The starting design is a nanobody (VHH) modelled against an AP2/ERF domain-containing protein from Lupinus luteus.

Target sequence: MTSKSTSIYKGVRLRKWGRFAAEIRDPICKNRVWIGTFDTELEAAEAYTKKKNEFKEALQSGASCDINGQ

Starting nanobody: DVQLVESGGGLVQPGGSLRLSCAYSGSISRNSEMDWYRQAPGKERELVAGIDWNAVIYADSTNYADSVKGRFTISRDSAKNTVYLQMNSLKPEDTAVYYCNADVLTNYGFEDYWGQGTQVTVSS

Backbone model:
Amino acid sequence: MTSKSTSIYKGVRLRKWGRFAAEIRDPICKNRVWIGTFDTELEAAEAYTKKKNEFKEALQSGASCDINGQ
Amino acid sequence: DVQLVESGGGLVQPGGSLRLSCAYSGSISRNSEMDWYRQAPGKERELVAGIDWNAVIYADSTNYADSVKGRFTISRDSAKNTVYLQMNSLKPEDTAVYYCNADVLTNYGFEDYWGQGTQVTVSS
């Protein structure tokens, strides 16, 4: 029934062109953020991890979501 | 709700060129994958070319079906909310209805939108 291809990496999924999309939830603004598509699962996972670490650092520094600017 | 409108189709001789346009509503350039599909009579709809935003390099990435590589070019003008398909060296096999598609990332997942299509006919 479900024909979705699910990656073993969080935030990574197979897309139409046989490429891998990465997206991540922004824990500050509580929305989903598109990162891009990549030729390999590993490249997508690396992009996800980099963005996750950026959000982790922003949370630790007390960042907040600015309704007017971001 | 996203709306997509294709234009630029027509009748052209083999070897000729056409430029298709897909005008889209909303600010979706950075949260979507946009593709051109085509469907010839009696055949399944197939991917032709695609464009999507890559936030790592701050630029669009493009993809092409093998059958059109080197002849077709996809591009986007985000200021005009328009995606283009430049089709050169057209062949009778390129005859089809061409559809613009957008697969948009929202907080609830991906939402799929289609235009009504534009006919391309390559015939002598």

Residues are numbered sequentially along each chain, without an antibody numbering scheme. All structures and outcomes here come from computation, and none was measured.

The nanobody sits on the target's strands and an adjoining loop. Its Glu33 (CDR1) and Asp103 (CDR3) form salt bridges with target Arg15, while Asp35 (CDR1) pairs with target Lys16. CDR2 follows the target strand from Trp34 to Phe38, and the binder's Glu33, Asp52, Trp53, Leu105 and Phe110 all lean on target Trp34. Framework residues Leu47 and Asn63 rest against target Trp17.

## Variant 1: Gly50

Changing glycine 50 to serine in CDR2 is predicted to impair binding. The glycine only grazes target Trp17, whereas serine packs against it and hydrogen-bonds to it. However, binder Asp35 loses its own bond to Trp17, and binder Trp53 comes off target Trp34. The new contacts may come at the expense of better ones.

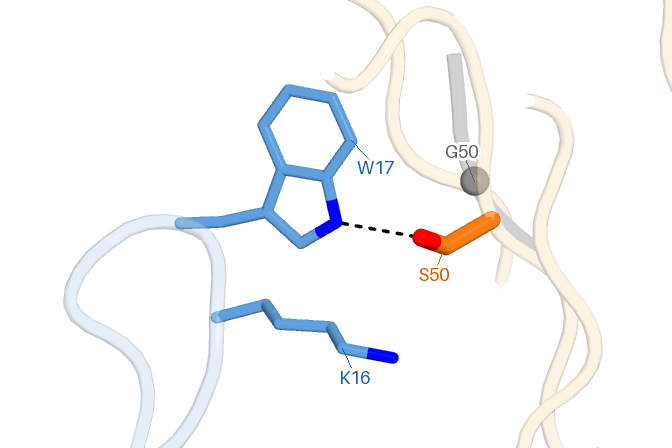
Glycine 50 to serine near target Lys16 and Trp17, with the old side chain gray, the new one orange and target residues blue. Only one of the repeated predictions is pictured each time, with dashes for its possible hydrogen bonds; only those that persist from model to model count as bonds in the text.

## Variant 2: Trp53

With tryptophan 53 to isoleucine in CDR2, the predicted loss is large. The tryptophan lies against target Trp34 and bonds to it through its own backbone. The variant cannot be placed reliably, so its contacts are unknown, but a branched aliphatic group may substitute poorly for the broad ring.

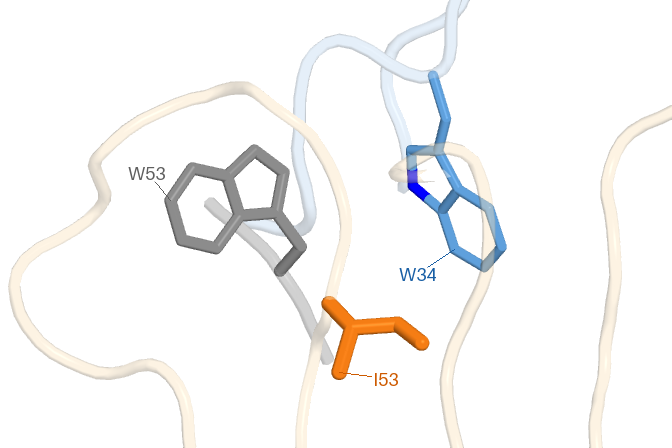
Tryptophan 53 to isoleucine beside target Trp34.

## Variant 3: Gly50

Glycine 50 to leucine is expected to give a much weaker binder. No dependable arrangement of the complex emerges. Together with the serine result, this suggests little room for a side chain near target Trp17.

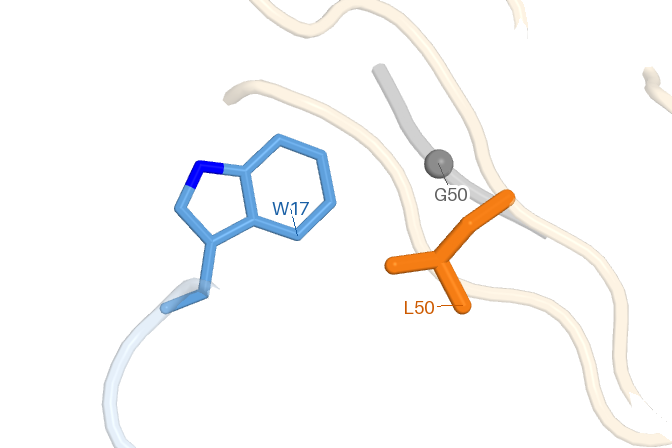
Glycine 50 to leucine beside target Trp17.

## Variant 4: Asp52

The predicted effect of aspartate 52 to glutamate, in CDR2, is negative. Both acids pack against target Trp34 and Thr37 and hydrogen-bond to Thr37, and glutamate also reaches that residue's backbone. Yet neighbouring binder Trp53 loses its hold on Trp34. The extra methylene probably nudges the loop out of position.

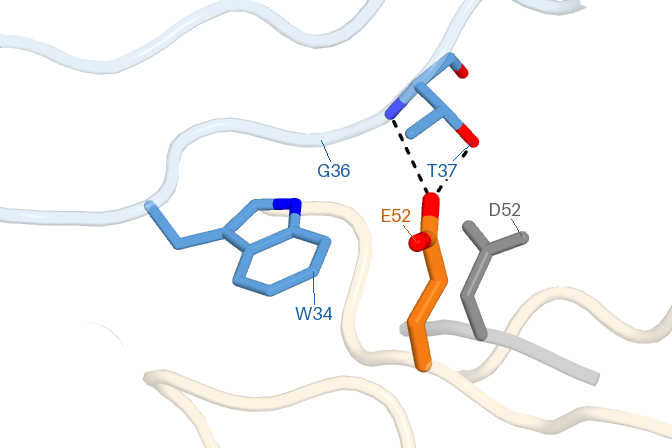
Aspartate 52 to glutamate with target Trp34, Gly36 and Thr37.

## Variant 5: Asp35

The modelled interface deteriorates when CDR1 takes the edit aspartate 35 to glutamate. The salt bridge to target Lys16 survives, but the hydrogen bond to target Trp17 gives way to simple packing. The shorter acid seems better spaced to serve both partners.

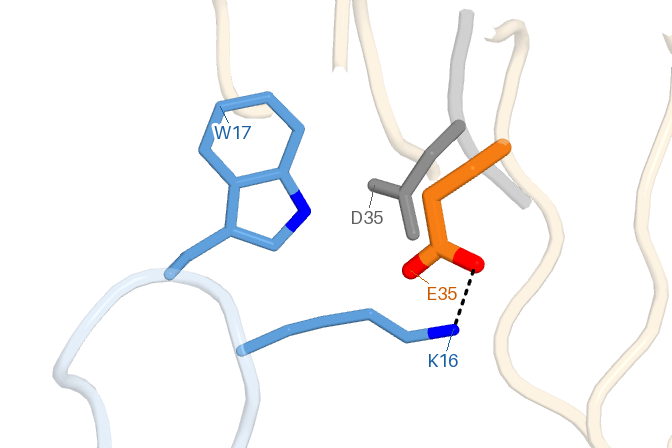
Aspartate 35 to glutamate next to target Lys16 and Trp17.

## Variant 6: Asp103

Aspartate 103 to glutamate, in CDR3, brings a predicted loss. Glutamate keeps the salt bridge to target Arg15 and adds one to target Lys16, while binder Trp53 stops packing against target Trp34. That lost packing may outweigh the added charge pairing.

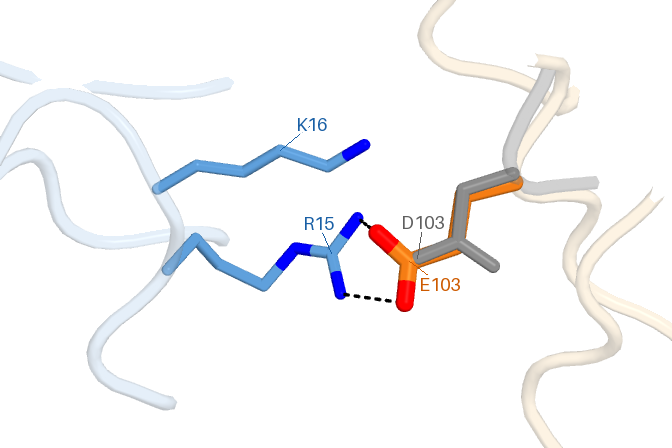
Aspartate 103 to glutamate with target Arg15 and Lys16.

## Variant 7: Gly50

Glycine 50 to glutamine is predicted to impair binding severely. As with leucine, the model finds no convincing way to seat the nanobody. Polar and nonpolar side chains fare alike, which points to size as the difficulty near target Trp17.

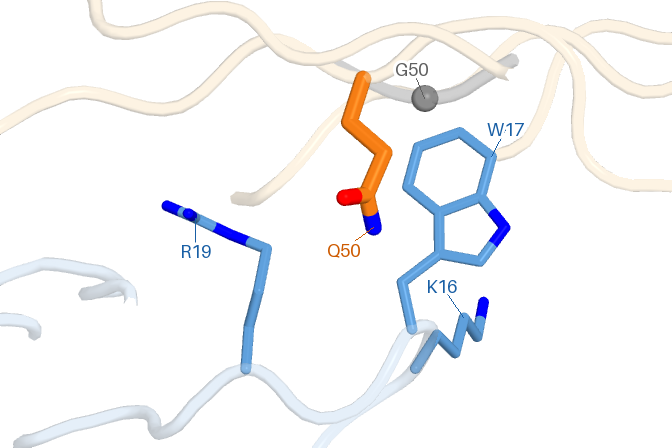
Glycine 50 to glutamine near target Lys16, Trp17 and Arg19.

## Variant 8: Phe110

Phenylalanine 110 to tyrosine, in CDR3, is predicted to improve binding. The ring still lies against target Arg13, Arg15 and Trp34, and now touches target Glu23 too. Aromatic rings pack well on arginine's flat guanidinium group, and the added hydroxyl plausibly suits these charged surroundings. This becomes the best design so far, and Tyr110 is carried forward.

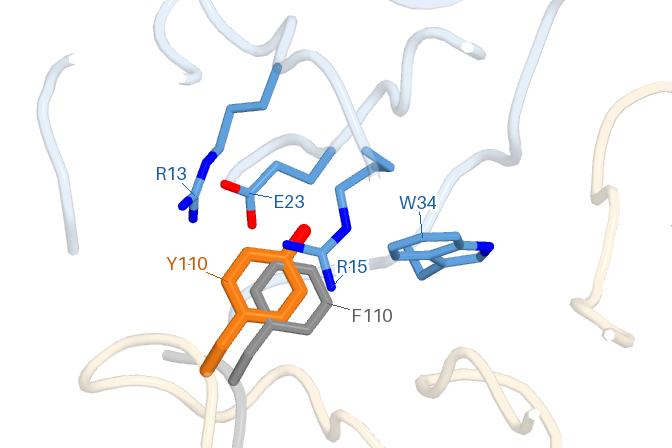
Phenylalanine 110 to tyrosine among target Arg13, Arg15, Glu23 and Trp34.

## Variant 9: Leu105

A large predicted loss follows leucine 105 to phenylalanine in CDR3. Leucine nestles among target Glu23, Arg32, Val33 and Trp34, whereas the variant's placement is too uncertain to interpret. A rigid, larger ring may not fit that niche.

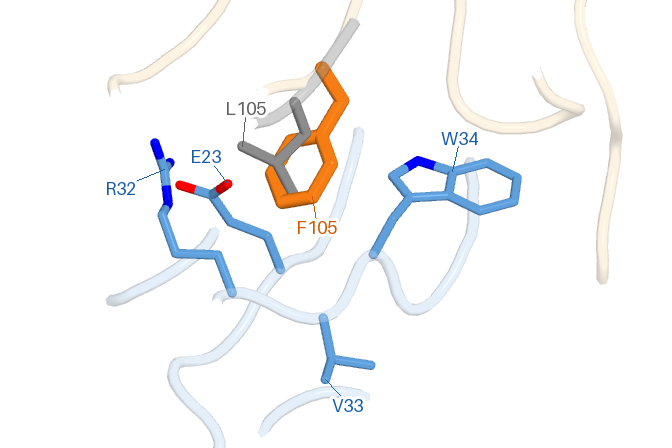
Leucine 105 to phenylalanine with target Glu23, Arg32, Val33 and Trp34.

## Variant 10: Asp52

With aspartate 52 to phenylalanine, the nanobody is expected to be a far weaker binder. The ring packs against target Arg19 and Thr37 but leaves target Trp34, and it cannot replace aspartate's hydrogen bond to Thr37. Binder Trp53 loses its backbone bond to Trp34, as it did with glutamate here. The position appears to need a short polar side chain.

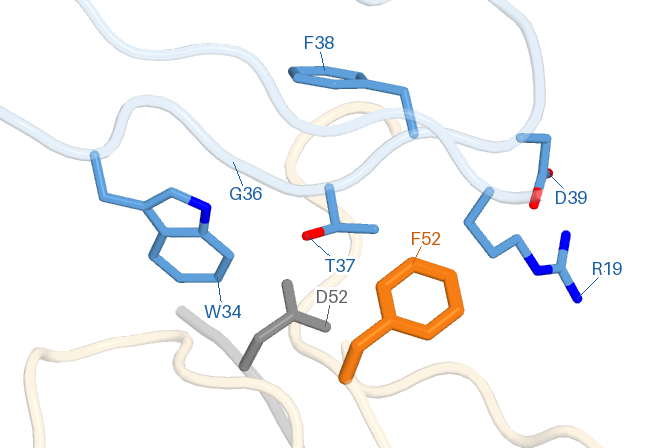
Aspartate 52 to phenylalanine near target Arg19, Trp34, Thr37 and Phe38.

## Variant 11: Tyr108

For tyrosine 108 to proline, in CDR3, the predicted effect is negative. Tyrosine hardly meets target Arg32, while in the variant the backbones of binder Thr106, Pro108 and Gly109 all bond to it. Meanwhile binder Asn107 loses its contacts with target Asn31 and the Arg32 backbone. Proline restricts backbone geometry and may reshape the loop unfavorably.

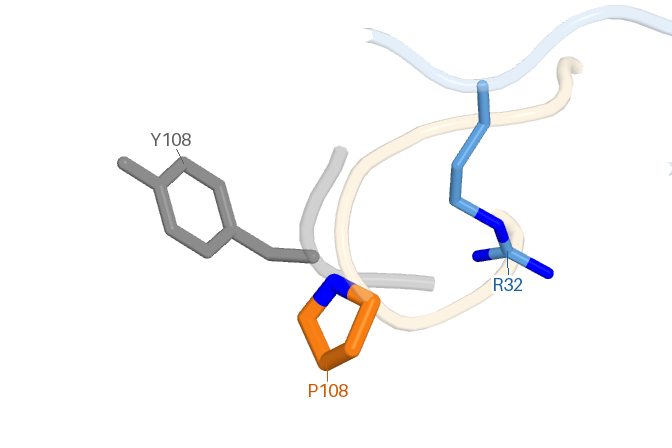
Tyrosine 108 to proline beside target Arg32.

## Variant 12: Trp53

Tryptophan 53 to arginine makes the modelled interface deteriorate. This position's backbone bond moves from target Trp34 to Thr37, and binder Ala55 switches its backbone pairing from target Ile35 to Thr37. CDR2 seems to slip along the strand. Tryptophan may help shape the loop in a way that neither arginine nor isoleucine reproduces.

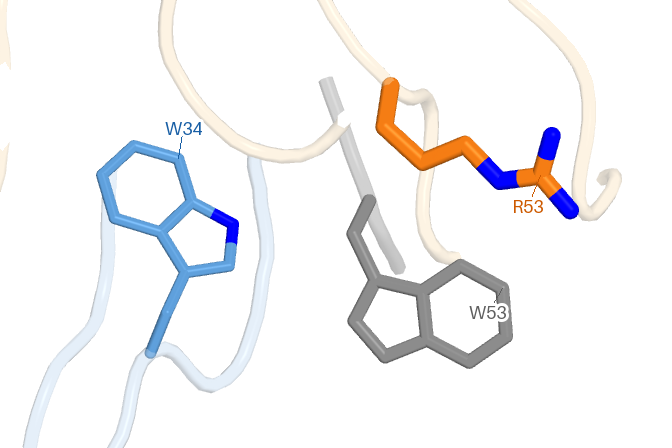
Tryptophan 53 to arginine beside target Trp34.

## Variant 13: Ala55

The predicted effect of alanine 55 to isoleucine, in CDR2, is positive. Isoleucine preserves the backbone pairing and packing with target Ile35 and extends to Lys51 on the target's helix. Nearby, binder Asp52 gains a bond to the backbone of target Thr37, and binder Asn54 settles against target Gly36. A branched hydrophobic group probably suits both the strand-like pairing and lysine's aliphatic stem. The best design so far now carries Ile55 and Tyr110.

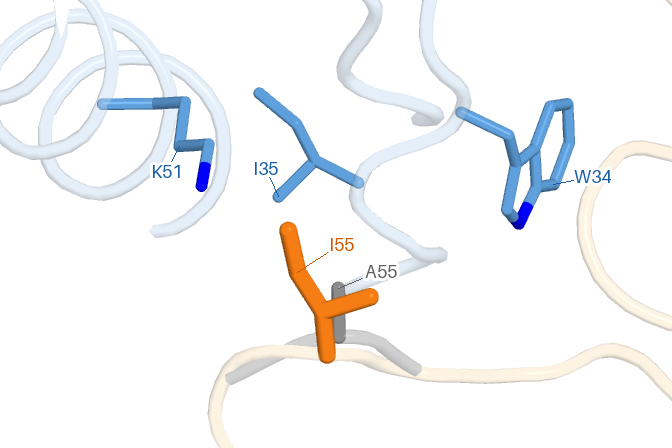
Alanine 55 to isoleucine with target Trp34, Ile35 and Lys51.

## Variant 14: Glu33

Glutamate 33 to arginine, in CDR1, produces a large predicted loss. The salt bridge to target Arg15 disappears, and although arginine contacts target Trp17, Trp34 and Thr37, its positive charge lands near target Arg19. Binder Asp35 also loses its bonds to target Lys16 and Trp17. A long cation likely disrupts this already basic patch.

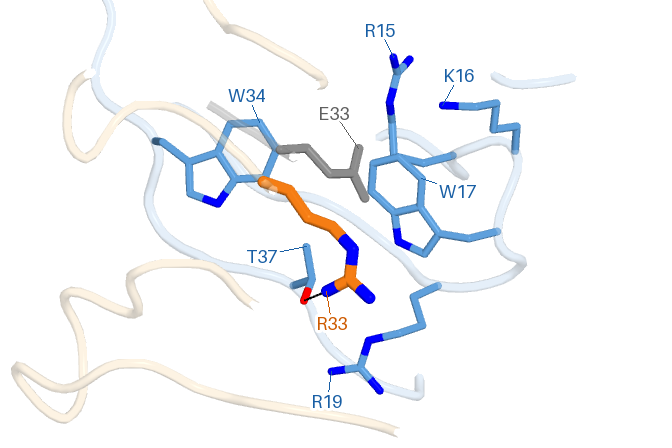
Glutamate 33 to arginine amid target Arg15, Lys16, Trp17, Arg19, Trp34 and Thr37.

## Variant 15: Arg30

Arginine 30 to lysine, in CDR1, leaves predicted binding about the same. Either side chain only brushes target Trp34, so a swap that conserves charge probably has little to alter. Arg30 stays.

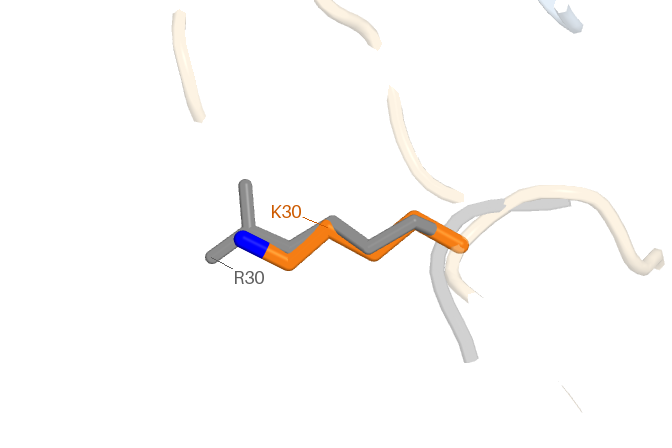
Arginine 30 to lysine, with no target residue close enough to be drawn.

## Variant 16: Asn54

Asparagine 54 to tryptophan, in CDR2, is predicted to impair binding greatly. Asparagine fits against target Gly36 and Phe38 and bonds to the backbone of target Thr37. The variant yields no trustworthy complex, perhaps because an indole is too bulky to lie so close to the strand.

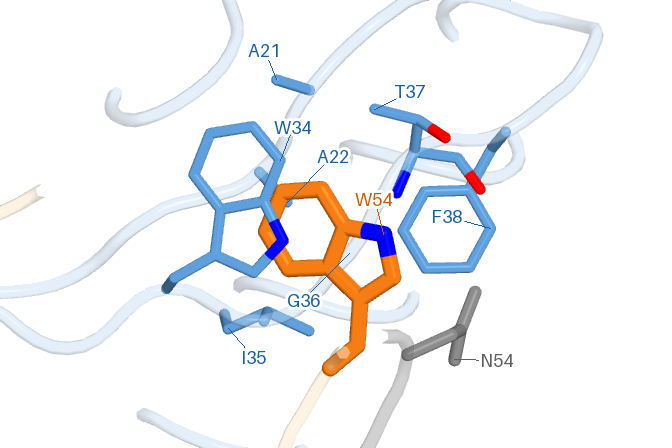
Asparagine 54 to tryptophan, laid onto the earlier design's pose, near target Ala21, Ala22 and Trp34 through Phe38.

## Variant 17: Tyr110

Tyrosine 110 to tryptophan is expected to make a weaker binder. The larger ring keeps target Arg13 and Trp34 but loses the packing on target Arg15 that both phenylalanine and tyrosine provide. A single ring seems to fit this site better.

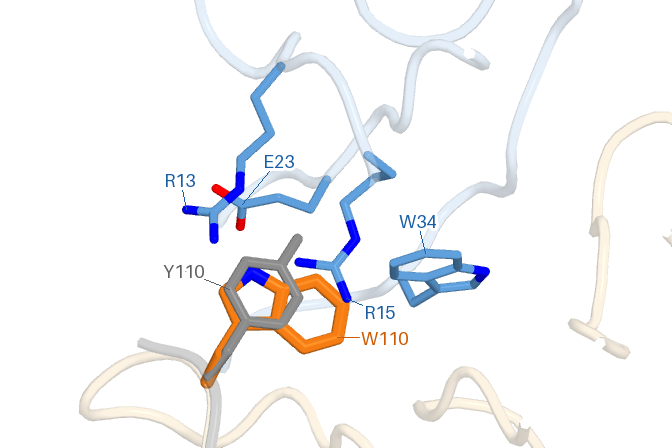
Tyrosine 110 to tryptophan among target Arg13, Arg15, Glu23 and Trp34.

## Variant 18: Gly50

Glycine 50 to alanine gives a predicted loss. Like glycine, alanine scarcely reaches target Trp17. Some contacts appear elsewhere, but binder Asp35 loses its bond to Trp17 and binder Asn101 its bond to target Lys16. Even a methyl group apparently disturbs this region, and the larger leucine and glutamine cost more.

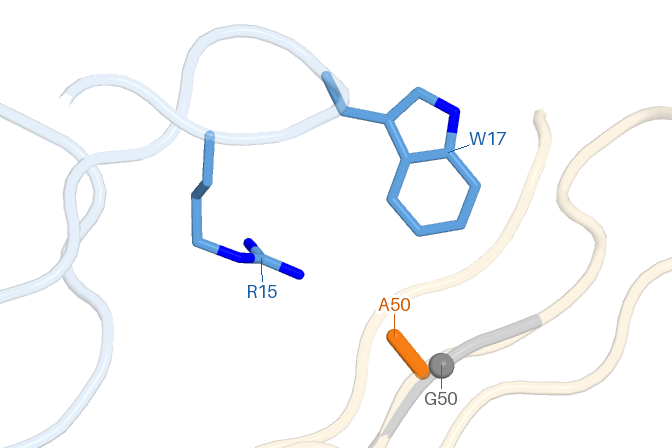
Glycine 50 to alanine near target Arg15 and Trp17.

## Variant 19: Glu33

With glutamate 33 to glutamine, predicted binding is essentially unchanged, and Glu33 is retained. Glutamine still packs against target Trp34 but forms no salt bridge with target Arg15. That bridge therefore looks dispensable, and the earlier arginine's penalty more likely came from its positive charge or bulk.

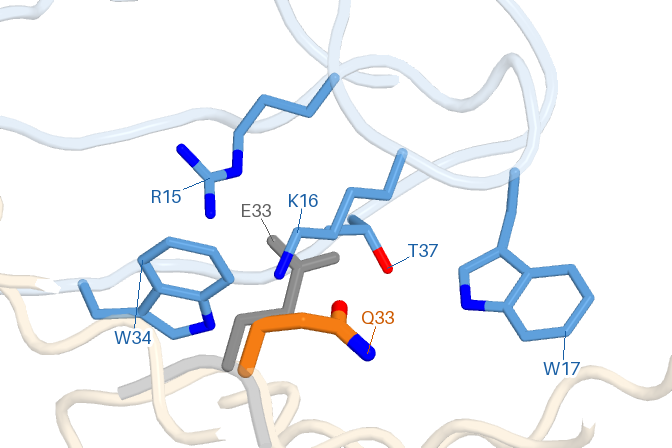
Glutamate 33 to glutamine with target Arg15, Lys16, Trp17, Trp34 and Thr37.

## The resulting design

The best design overall combines phenylalanine 110 to tyrosine with alanine 55 to isoleucine. It is predicted to bind far better than the start, with moderate confidence in the modelled interface. Tyr110 no longer touches target Glu23 in this model, so that contact is an uncertain explanation for its benefit.

Final nanobody: DVQLVESGGGLVQPGGSLRLSCAYSGSISRNSEMDWYRQAPGKERELVAGIDWNIVIYADSTNYADSVKGRFTISRDSAKNTVYLQMNSLKPEDTAVYYCNADVLTNYGYEDYWGQGTQVTVSS

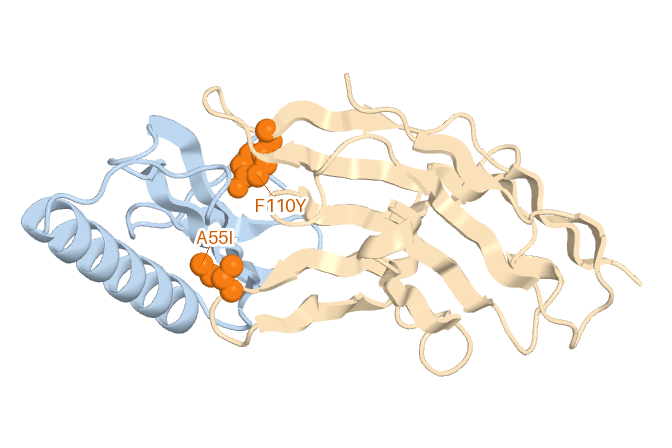
The whole final complex, with the target pale blue, the binder pale orange and side chains that differ from the start as orange spheres.

## What this target wants

The predictions favor a binder that surrounds target Trp34 and follows its strand. In CDR2, that means a short acid at 52, tryptophan at 53, compact asparagine at 54 and hydrophobic isoleucine at 55, reaching target Ile35 and Lys51. In CDR3, they favor leucine at 105 and tyrosine at 110, against target Arg13, Arg15 and Trp34.

Facing target Arg15 and Lys16, aspartate is preferred to glutamate at binder positions 103 and 35, while position 33 accepts glutamate or glutamine. The predictions argue against any side chain at binder position 50, arginine at 33, proline at 108, and bulkier rings at 52, 54, 105 or 110. New contacts appear to help when the existing ones around them stay in place.